# Side-chain changes in a nanobody against a Bacteroidota Fe2OG dioxygenase domain

The target is an Fe2OG dioxygenase domain-containing protein from Bacteroidota.

Target sequence: MNSFFSEDNWINWVDALSENHYVVIDNILPTEVLHDLKSSFDERVQEEQLRKAAIGTLNQKHVDRSIRGDEILWLDQNIADRRIRTFFDLADEIKQNLNRYCYLSLSGYEFHFAHYPVGTFYKRHLDQFQGRNNRLISMILYLNEDWKPEYGGQLHLFLEDGREETILPTFGRMVMFKSDVLEHEVMLTAHDRYSITGWMLYQPVGLGFLEAAPVH

Starting nanobody, numbered sequentially rather than by an antibody scheme: QVQLQESGGGLVQAGGSLRLSCTVSGRTSSNYVMGWFRQAAGKGREFVAAMDWSFGTTYHTDSVKGRFTISKDSAKNTMYLQMNSLKPEDTAVYYCAHSDGGLRAVRPESWDNWGQGTQVTVSS

The predicted pose of the binder on its target:
Amino acid sequence: MNSFFSEDNWINWVDALSENHYVVIDNILPTEVLHDLKSSFDERVQEEQLRKAAIGTLNQKHVDRSIRGDEILWLDQNIADRRIRTFFDLADEIKQNLNRYCYLSLSGYEFHFAHYPVGTFYKRHLDQFQGRNNRLISMILYLNEDWKPEYGGQLHLFLEDGREETILPTFGRMVMFKSDVLEHEVMLTAHDRYSITGWMLYQPVGLGFLEAAPVH
Amino acid sequence: QVQLQESGGGLVQAGGSLRLSCTVSGRTSSNYVMGWFRQAAGKGREFVAAMDWSFGTTYHTDSVKGRFTISKDSAKNTMYLQMNSLKPEDTAVYYCAHSDGGLRAVRPESWDNWGQGTQVTVSS
């Protein structure tokens, strides 16, 4: 397996995650790879919209309720799309280094594309209490090109010492944070906001894999 | 409990302007969203605009974009809706709203507290 990052990078990031309960890593992947991920996302969104439109043509009530919302598209490691494979290679490296340096027993992960439509905001919450107890590390890779501060859509973290941190969803930025520690919210967005979002999992067994996603 | 009071409604001719005000009082969280809705006779409440109070991000529905502007004066705990180029279809009762835990600004269910409403009537 080719390493994306040096051991020194991983130690610094793991130290930040351990000490602050979150870490922000800019330019986590080459720009070309990030564009490929966004292209894959756009293609899948278009395919899903075409599927919904076909269903809506046959079911008028469903079309009226098919409103752009917090839409997610789960990613499968067995997908033939090479653009997605590169992201999973990175995820494997992250998992391995978290286990090595944080003494975690991570056995898997789950990721999805996420779209926050304009006018969306998400109340303060803690990820581990959103239906899955085995989610240990929350991870977000932002795919928003040319994001300006006035667009809003910040990830707002509530730290244990009472401080607050605000993170813009800029292109190629990865945020990792402890799912059971940091409450957070997503601030009102004036533009469509795209990411890959997911979790590193401890003992991902049983029926928990099928619990509700934030999109329907 | 957050309390909201609208003012500034009235009768205006098409093409005219009005500025609505919403005074906010009571206990609020540190981060919240304020918004304007309107309700024409016989219809449900329709989203007009929203603003993140702390960071100032604004979002306007397409039918008012470019004509209406949401803003605030933090020192007065007051939100405004500047309405320009008014049309008869803008005739409605306008409500201000507050949320510190929503999901979709366009949905009335995302809002925790509402004002009493102020009538705006746009004549031909």

All structures and binding outcomes here come from computed models of the complex, not from measurements.

## 1. D52E and G102L

For D52E with G102L, the model expects binding to fall sharply from the starting baseline. Binder Asp52 in CDR2 rests against target Leu188, while Gly102 in CDR3 grazes target Phe121, Tyr122 and Lys123. Both changes add bulk and may crowd the interface, but the variant cannot be placed reliably and is dropped.

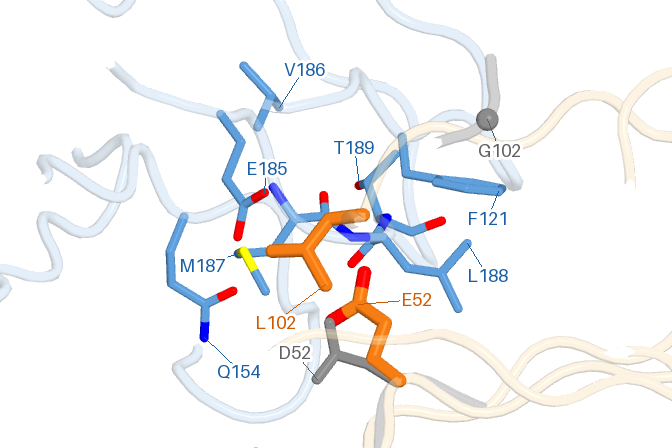
D52E and G102L overlaid on the baseline pose, with old side chains gray, new ones orange and target residues, including Phe121, Met187 and Leu188, blue. Only one of the repeated predictions is pictured each time, with dashes for its possible hydrogen bonds; some don't hold up in repeat predictions, and the text doesn't count them.

## 2. A105Y and S110L

The A105Y and S110L changes severely compromise predicted affinity. In binder CDR3, Ala105 touches target Phe121 and forms a backbone hydrogen bond with Gly119, while Ser110 only brushes Phe121. No dependable pose emerges, possibly because tyrosine cannot fit where the two backbones meet.

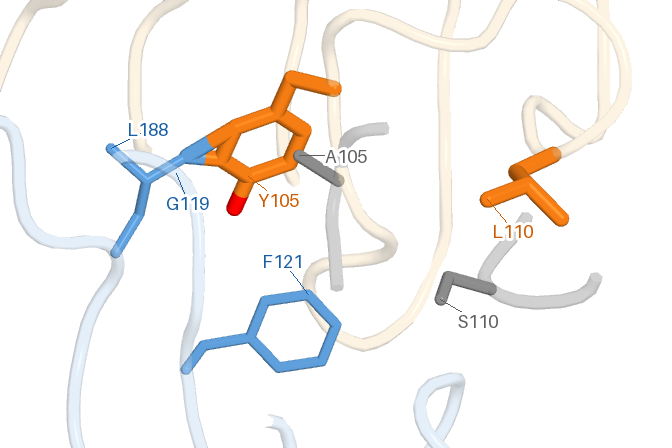
A105Y and S110L beside target Gly119, Phe121 and Leu188.

## 3. F55M and Y59T

F55M and Y59T likely make a far poorer binder than the baseline. In CDR2, Phe55 lies against target His156, Thr166 and Met187, and binder Tyr59 covers target Val118 and Gly119. A short threonine may not reach the latter patch, although the variant's position is too uncertain to tell.

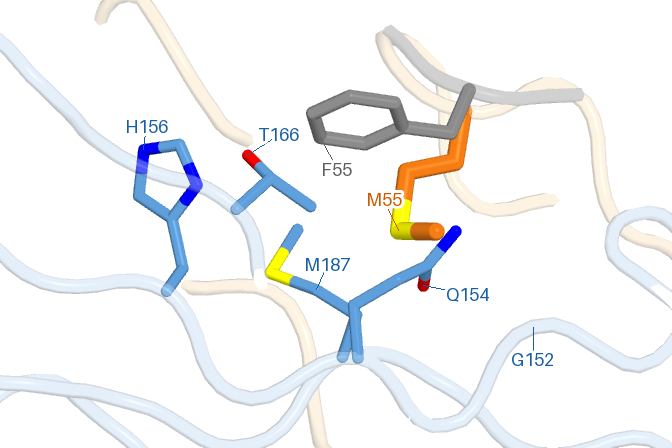
F55M overlaid on the baseline pose near target His156, Thr166 and Met187.

## 4. L103K and S110Y

With L103K and S110Y, the binder is predicted to grip the target much less well. Leu103 in CDR3 contacts target Tyr122 and pairs its backbone with Phe121. A new charge and a large ring near this aromatic patch may be unfavorable, but the model settles on no clear arrangement.

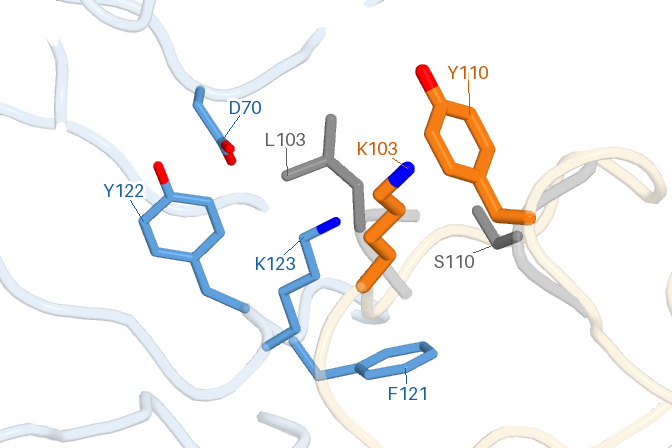
L103K and S110Y overlaid on the baseline pose near target Asp70, Phe121, Tyr122 and Lys123.

## 5. S30T and S110G

In the S30T and S110G mutant, predicted binding is diminished. Binder Ser30 in CDR1 has no stable target contact and Ser110 scarcely reaches target Phe121, so the contacts do not explain the decline. The variant's placement is uncertain, and the starting design remains the baseline.

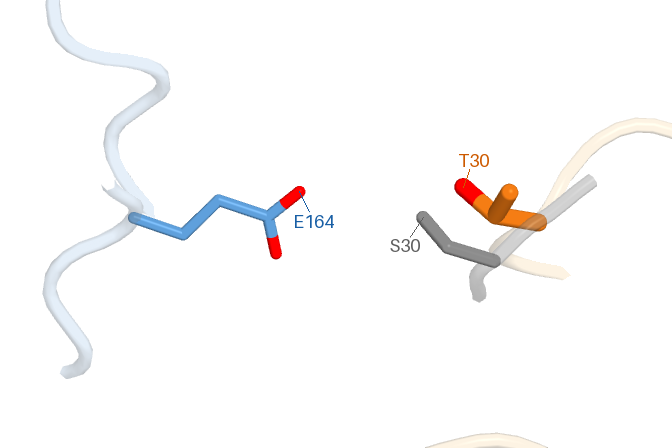
S30T with target Glu164.

## 6. F55I and R104L

For F55I with R104L, the model expects binding to fall steeply. Isoleucine removes the binder's ring beside target His156 and Met187. Leucine removes a CDR3 charge that skims target Ile67, Gly69 and the stretch from Gly119 to Phe121. Either loss could matter, and the new contacts cannot be assigned reliably.

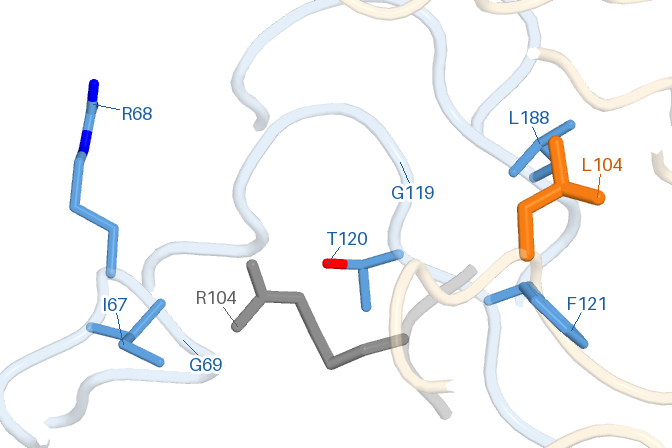
R104L overlaid on the baseline pose near target Ile67, Gly69, Thr120 and Phe121.

## 7. L103N and V106S

The L103N and V106S changes in CDR3 boost predicted affinity, and both enter the baseline. Binder Asn103 keeps the backbone hydrogen bond to target Phe121 but gives up leucine's contact with Tyr122. Position 106 makes no lasting contact before or after.

Elsewhere, binder Val33 loses contact with target Leu188, as does binder Ala105 with target Phe121. These losses do not explain the gain, though polar side chains may better suit this part of the loop.

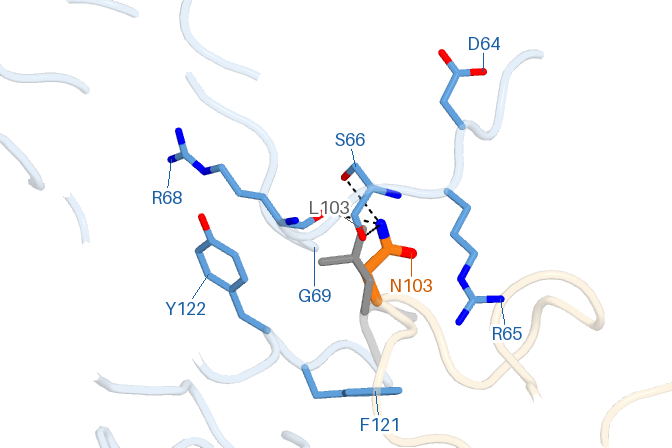
L103N among target Arg68, Gly69, Phe121 and Tyr122.

## 8. G101D and G102W

G101D and G102W likely give a much poorer binder than the new baseline. Both CDR3 glycines lightly touch target Lys123, and Gly102 also approaches target Phe121. Aspartate could in principle pair with the lysine, yet no reliable complex is predicted. The loop may need glycine's small size or backbone freedom.

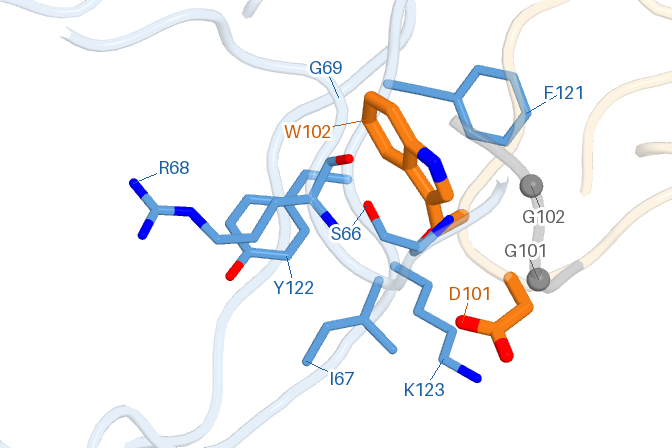
G101D and G102W overlaid on the baseline pose near target Phe121, Tyr122 and Lys123.

## 9. A105N and W111E

With A105N and W111E, the modelled grip is far worse. Binder Ala105 sits against target Gly119, backbone bonded to backbone, whereas Trp111, later in CDR3, has no steady partner on the target. The variant's pose is unresolved. Crowding at 105 or a loop disturbed by charge at 111 could be responsible.

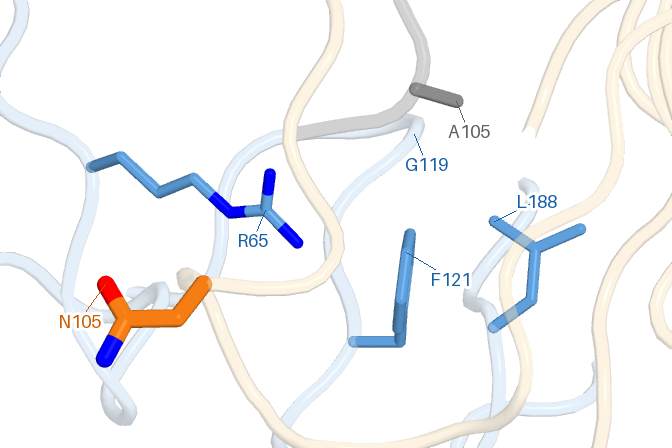
A105N overlaid on the baseline pose near target Gly119, Phe121 and Leu188.

## 10. F55G and S99T

In the F55G and S99T mutant, predicted binding is enhanced, and both changes are carried forward. Binder Gly55 gives up the ring's contacts with target His156 and Thr166 and only grazes Met187. In CDR3, Thr99 rests against target Phe121, which serine had merely brushed, plausibly through its extra methyl group.

Binder Thr57 gains a hydrogen bond to the backbone of target Gly152, and binder Asp52 and Asn31 reach target Met187 and Phe158, respectively. Removing the ring may let CDR2 settle closer. The gains apparently outweigh losing Asn31's hydrogen bond to target Glu185 and binder Arg104's salt bridge to target Glu71.

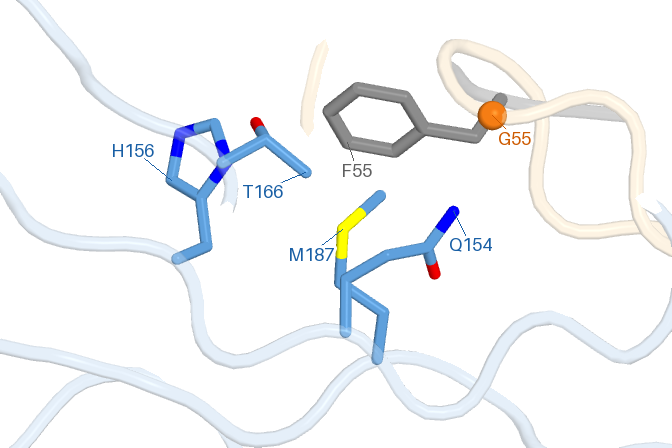
F55G beside target Gln154, His156, Thr166 and Met187.

## 11. N103G and A105G

For N103G with A105G, the model expects a large fall in binding. These binder residues form backbone hydrogen bonds with target Phe121 and Gly119, respectively. In this baseline, Asn103 also contacts target Arg68 and Gly69 and hydrogen-bonds to the Arg68 backbone. Glycine can still pair through its backbone, so the lack of a dependable pose may reflect lost side-chain contacts or an overly flexible CDR3.

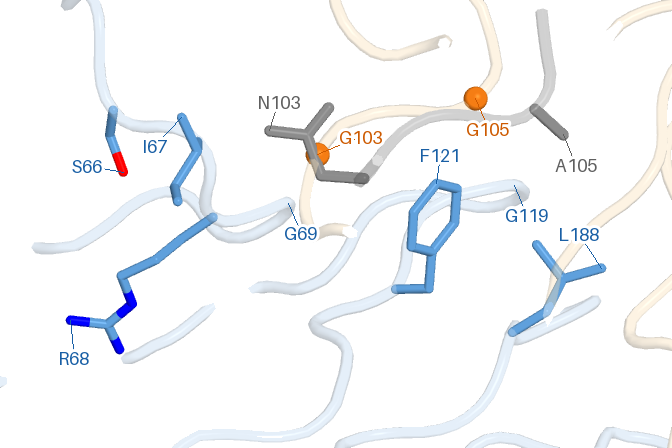
N103G and A105G with target Arg68, Gly69, Gly119 and Phe121.

## 12. S54L and W111Y

The S54L and W111Y changes raise predicted affinity and join the baseline. In CDR2, Ser54 hardly reaches target Met187, whereas Leu54 sits against it, a suitable pairing of nonpolar side chains. Binder Asn31 regains its hydrogen bond to target Glu185, while losing one to Lys123 and its contact with Phe158. Binder position 111 still has no stable target contact, so leucine offers the more direct explanation, although its effect is not isolated.

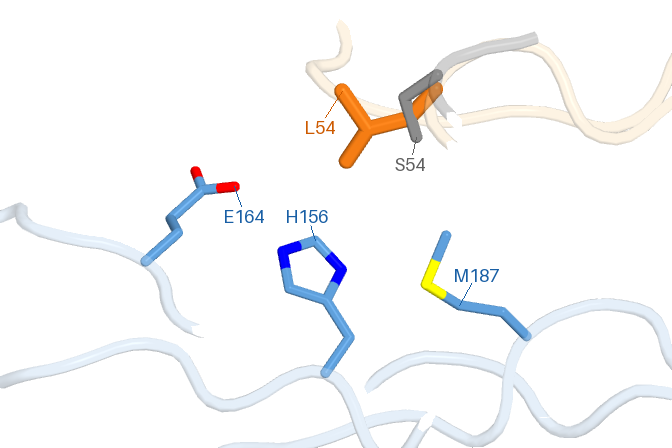
S54L beside target His156, Glu164 and Met187.

## 13. R104Y and A105E

R104Y and A105E likely yield a far weaker binder than the baseline. Binder Arg104 lies along target Thr120, next to the backbone pairing of binder Ala105 with target Gly119. A rigid ring and a longer, charged side chain may not fit this close approach, and the variant has no trustworthy placement.

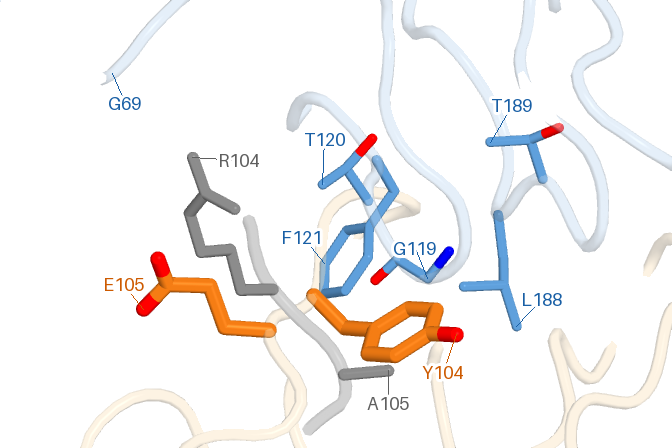
R104Y and A105E overlaid on the baseline pose near target Gly119, Thr120 and Phe121.

## 14. T99I and G102L

With T99I and G102L, the binder is expected to hold the target far less well. Its pose changes: Ile99 loses threonine's contact with target Phe121, and binder Leu102 meets a different patch comprising target Leu17, Ser18, Cys102, Leu104 and Ile137. The added bulk may be incompatible with the original fit, where Gly102 skims target Phe121 and Lys123.

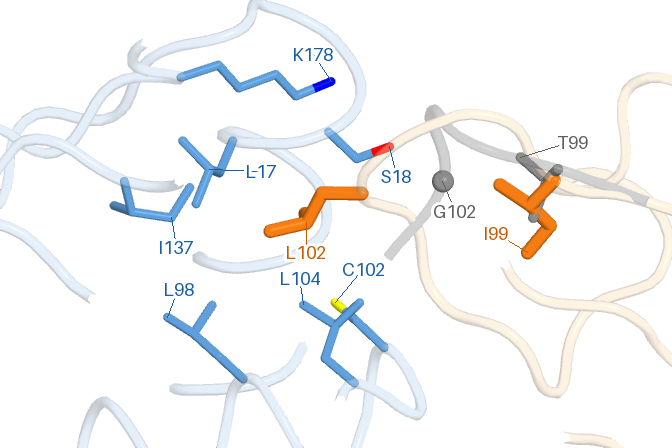
T99I and G102L near target Leu17, Cys102, Leu104 and Ile137, with the baseline binder overlaid on the variant's pose.

## 15. G55R and R104M

In the G55R and R104M mutant, computed binding is greatly diminished. Binder Arg55 contacts target Met187 and hydrogen-bonds to Thr166, while binder Met104 keeps the contact with target Thr120. However, binder Asp52 loses target Met187, and binder Thr57 loses its hydrogen bond to target Gly152. Both interactions arrived in the design that introduced Gly55, suggesting that a large side chain there displaces CDR2. The lost charge at 104 may also contribute.

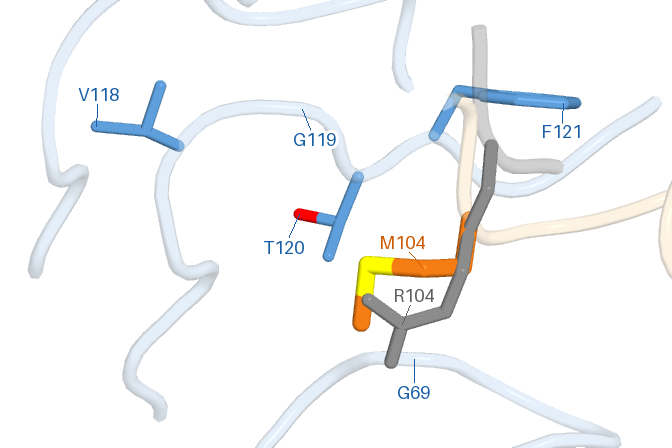
R104M beside target Gly119, Thr120 and Phe121.

## The resulting design and the target's preferences

Design 12 is the best overall. It carries S54L, F55G, S99T, L103N, V106S and W111Y, and is predicted to bind far better than the start, with a confidently modelled interface.

Final sequence: QVQLQESGGGLVQAGGSLRLSCTVSGRTSSNYVMGWFRQAAGKGREFVAAMDWLGGTTYHTDSVKGRFTISKDSAKNTMYLQMNSLKPEDTAVYYCAHTDGGNRASRPESYDNWGQGTQVTVSS

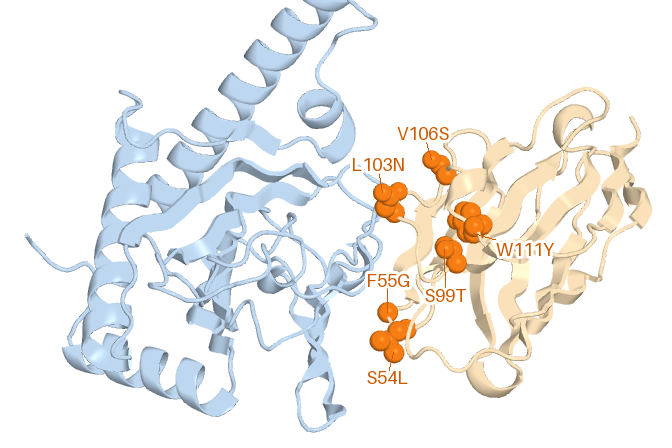
The final complex, with the target pale blue, the binder pale orange and side chains that differ from the start as orange spheres.

The predictions favor a CDR3 that pairs its backbone with the target loop, through binder Asn103 to target Phe121 and binder Ala105 to target Gly119. The binder's compact Val33 and Thr99 meet target Phe121, its long Arg104 lies along Thr120, and its aromatic Tyr59 covers Val118 and Gly119.

Around target Met187 and Leu188, they favor a short Asp52 and a nonpolar Leu54 in the binder, with glycine at 55. Small polar side chains supply further hydrogen bonds, from binder Thr57 to the target Gly152 backbone and from binder Asn31 to target Glu185.

The predictions disfavor bulk at binder position 102, arginine at 55, and the tested replacements of Arg104, Ala105 and Ser110. Because every design combines two changes, these preferences for individual positions remain inferences.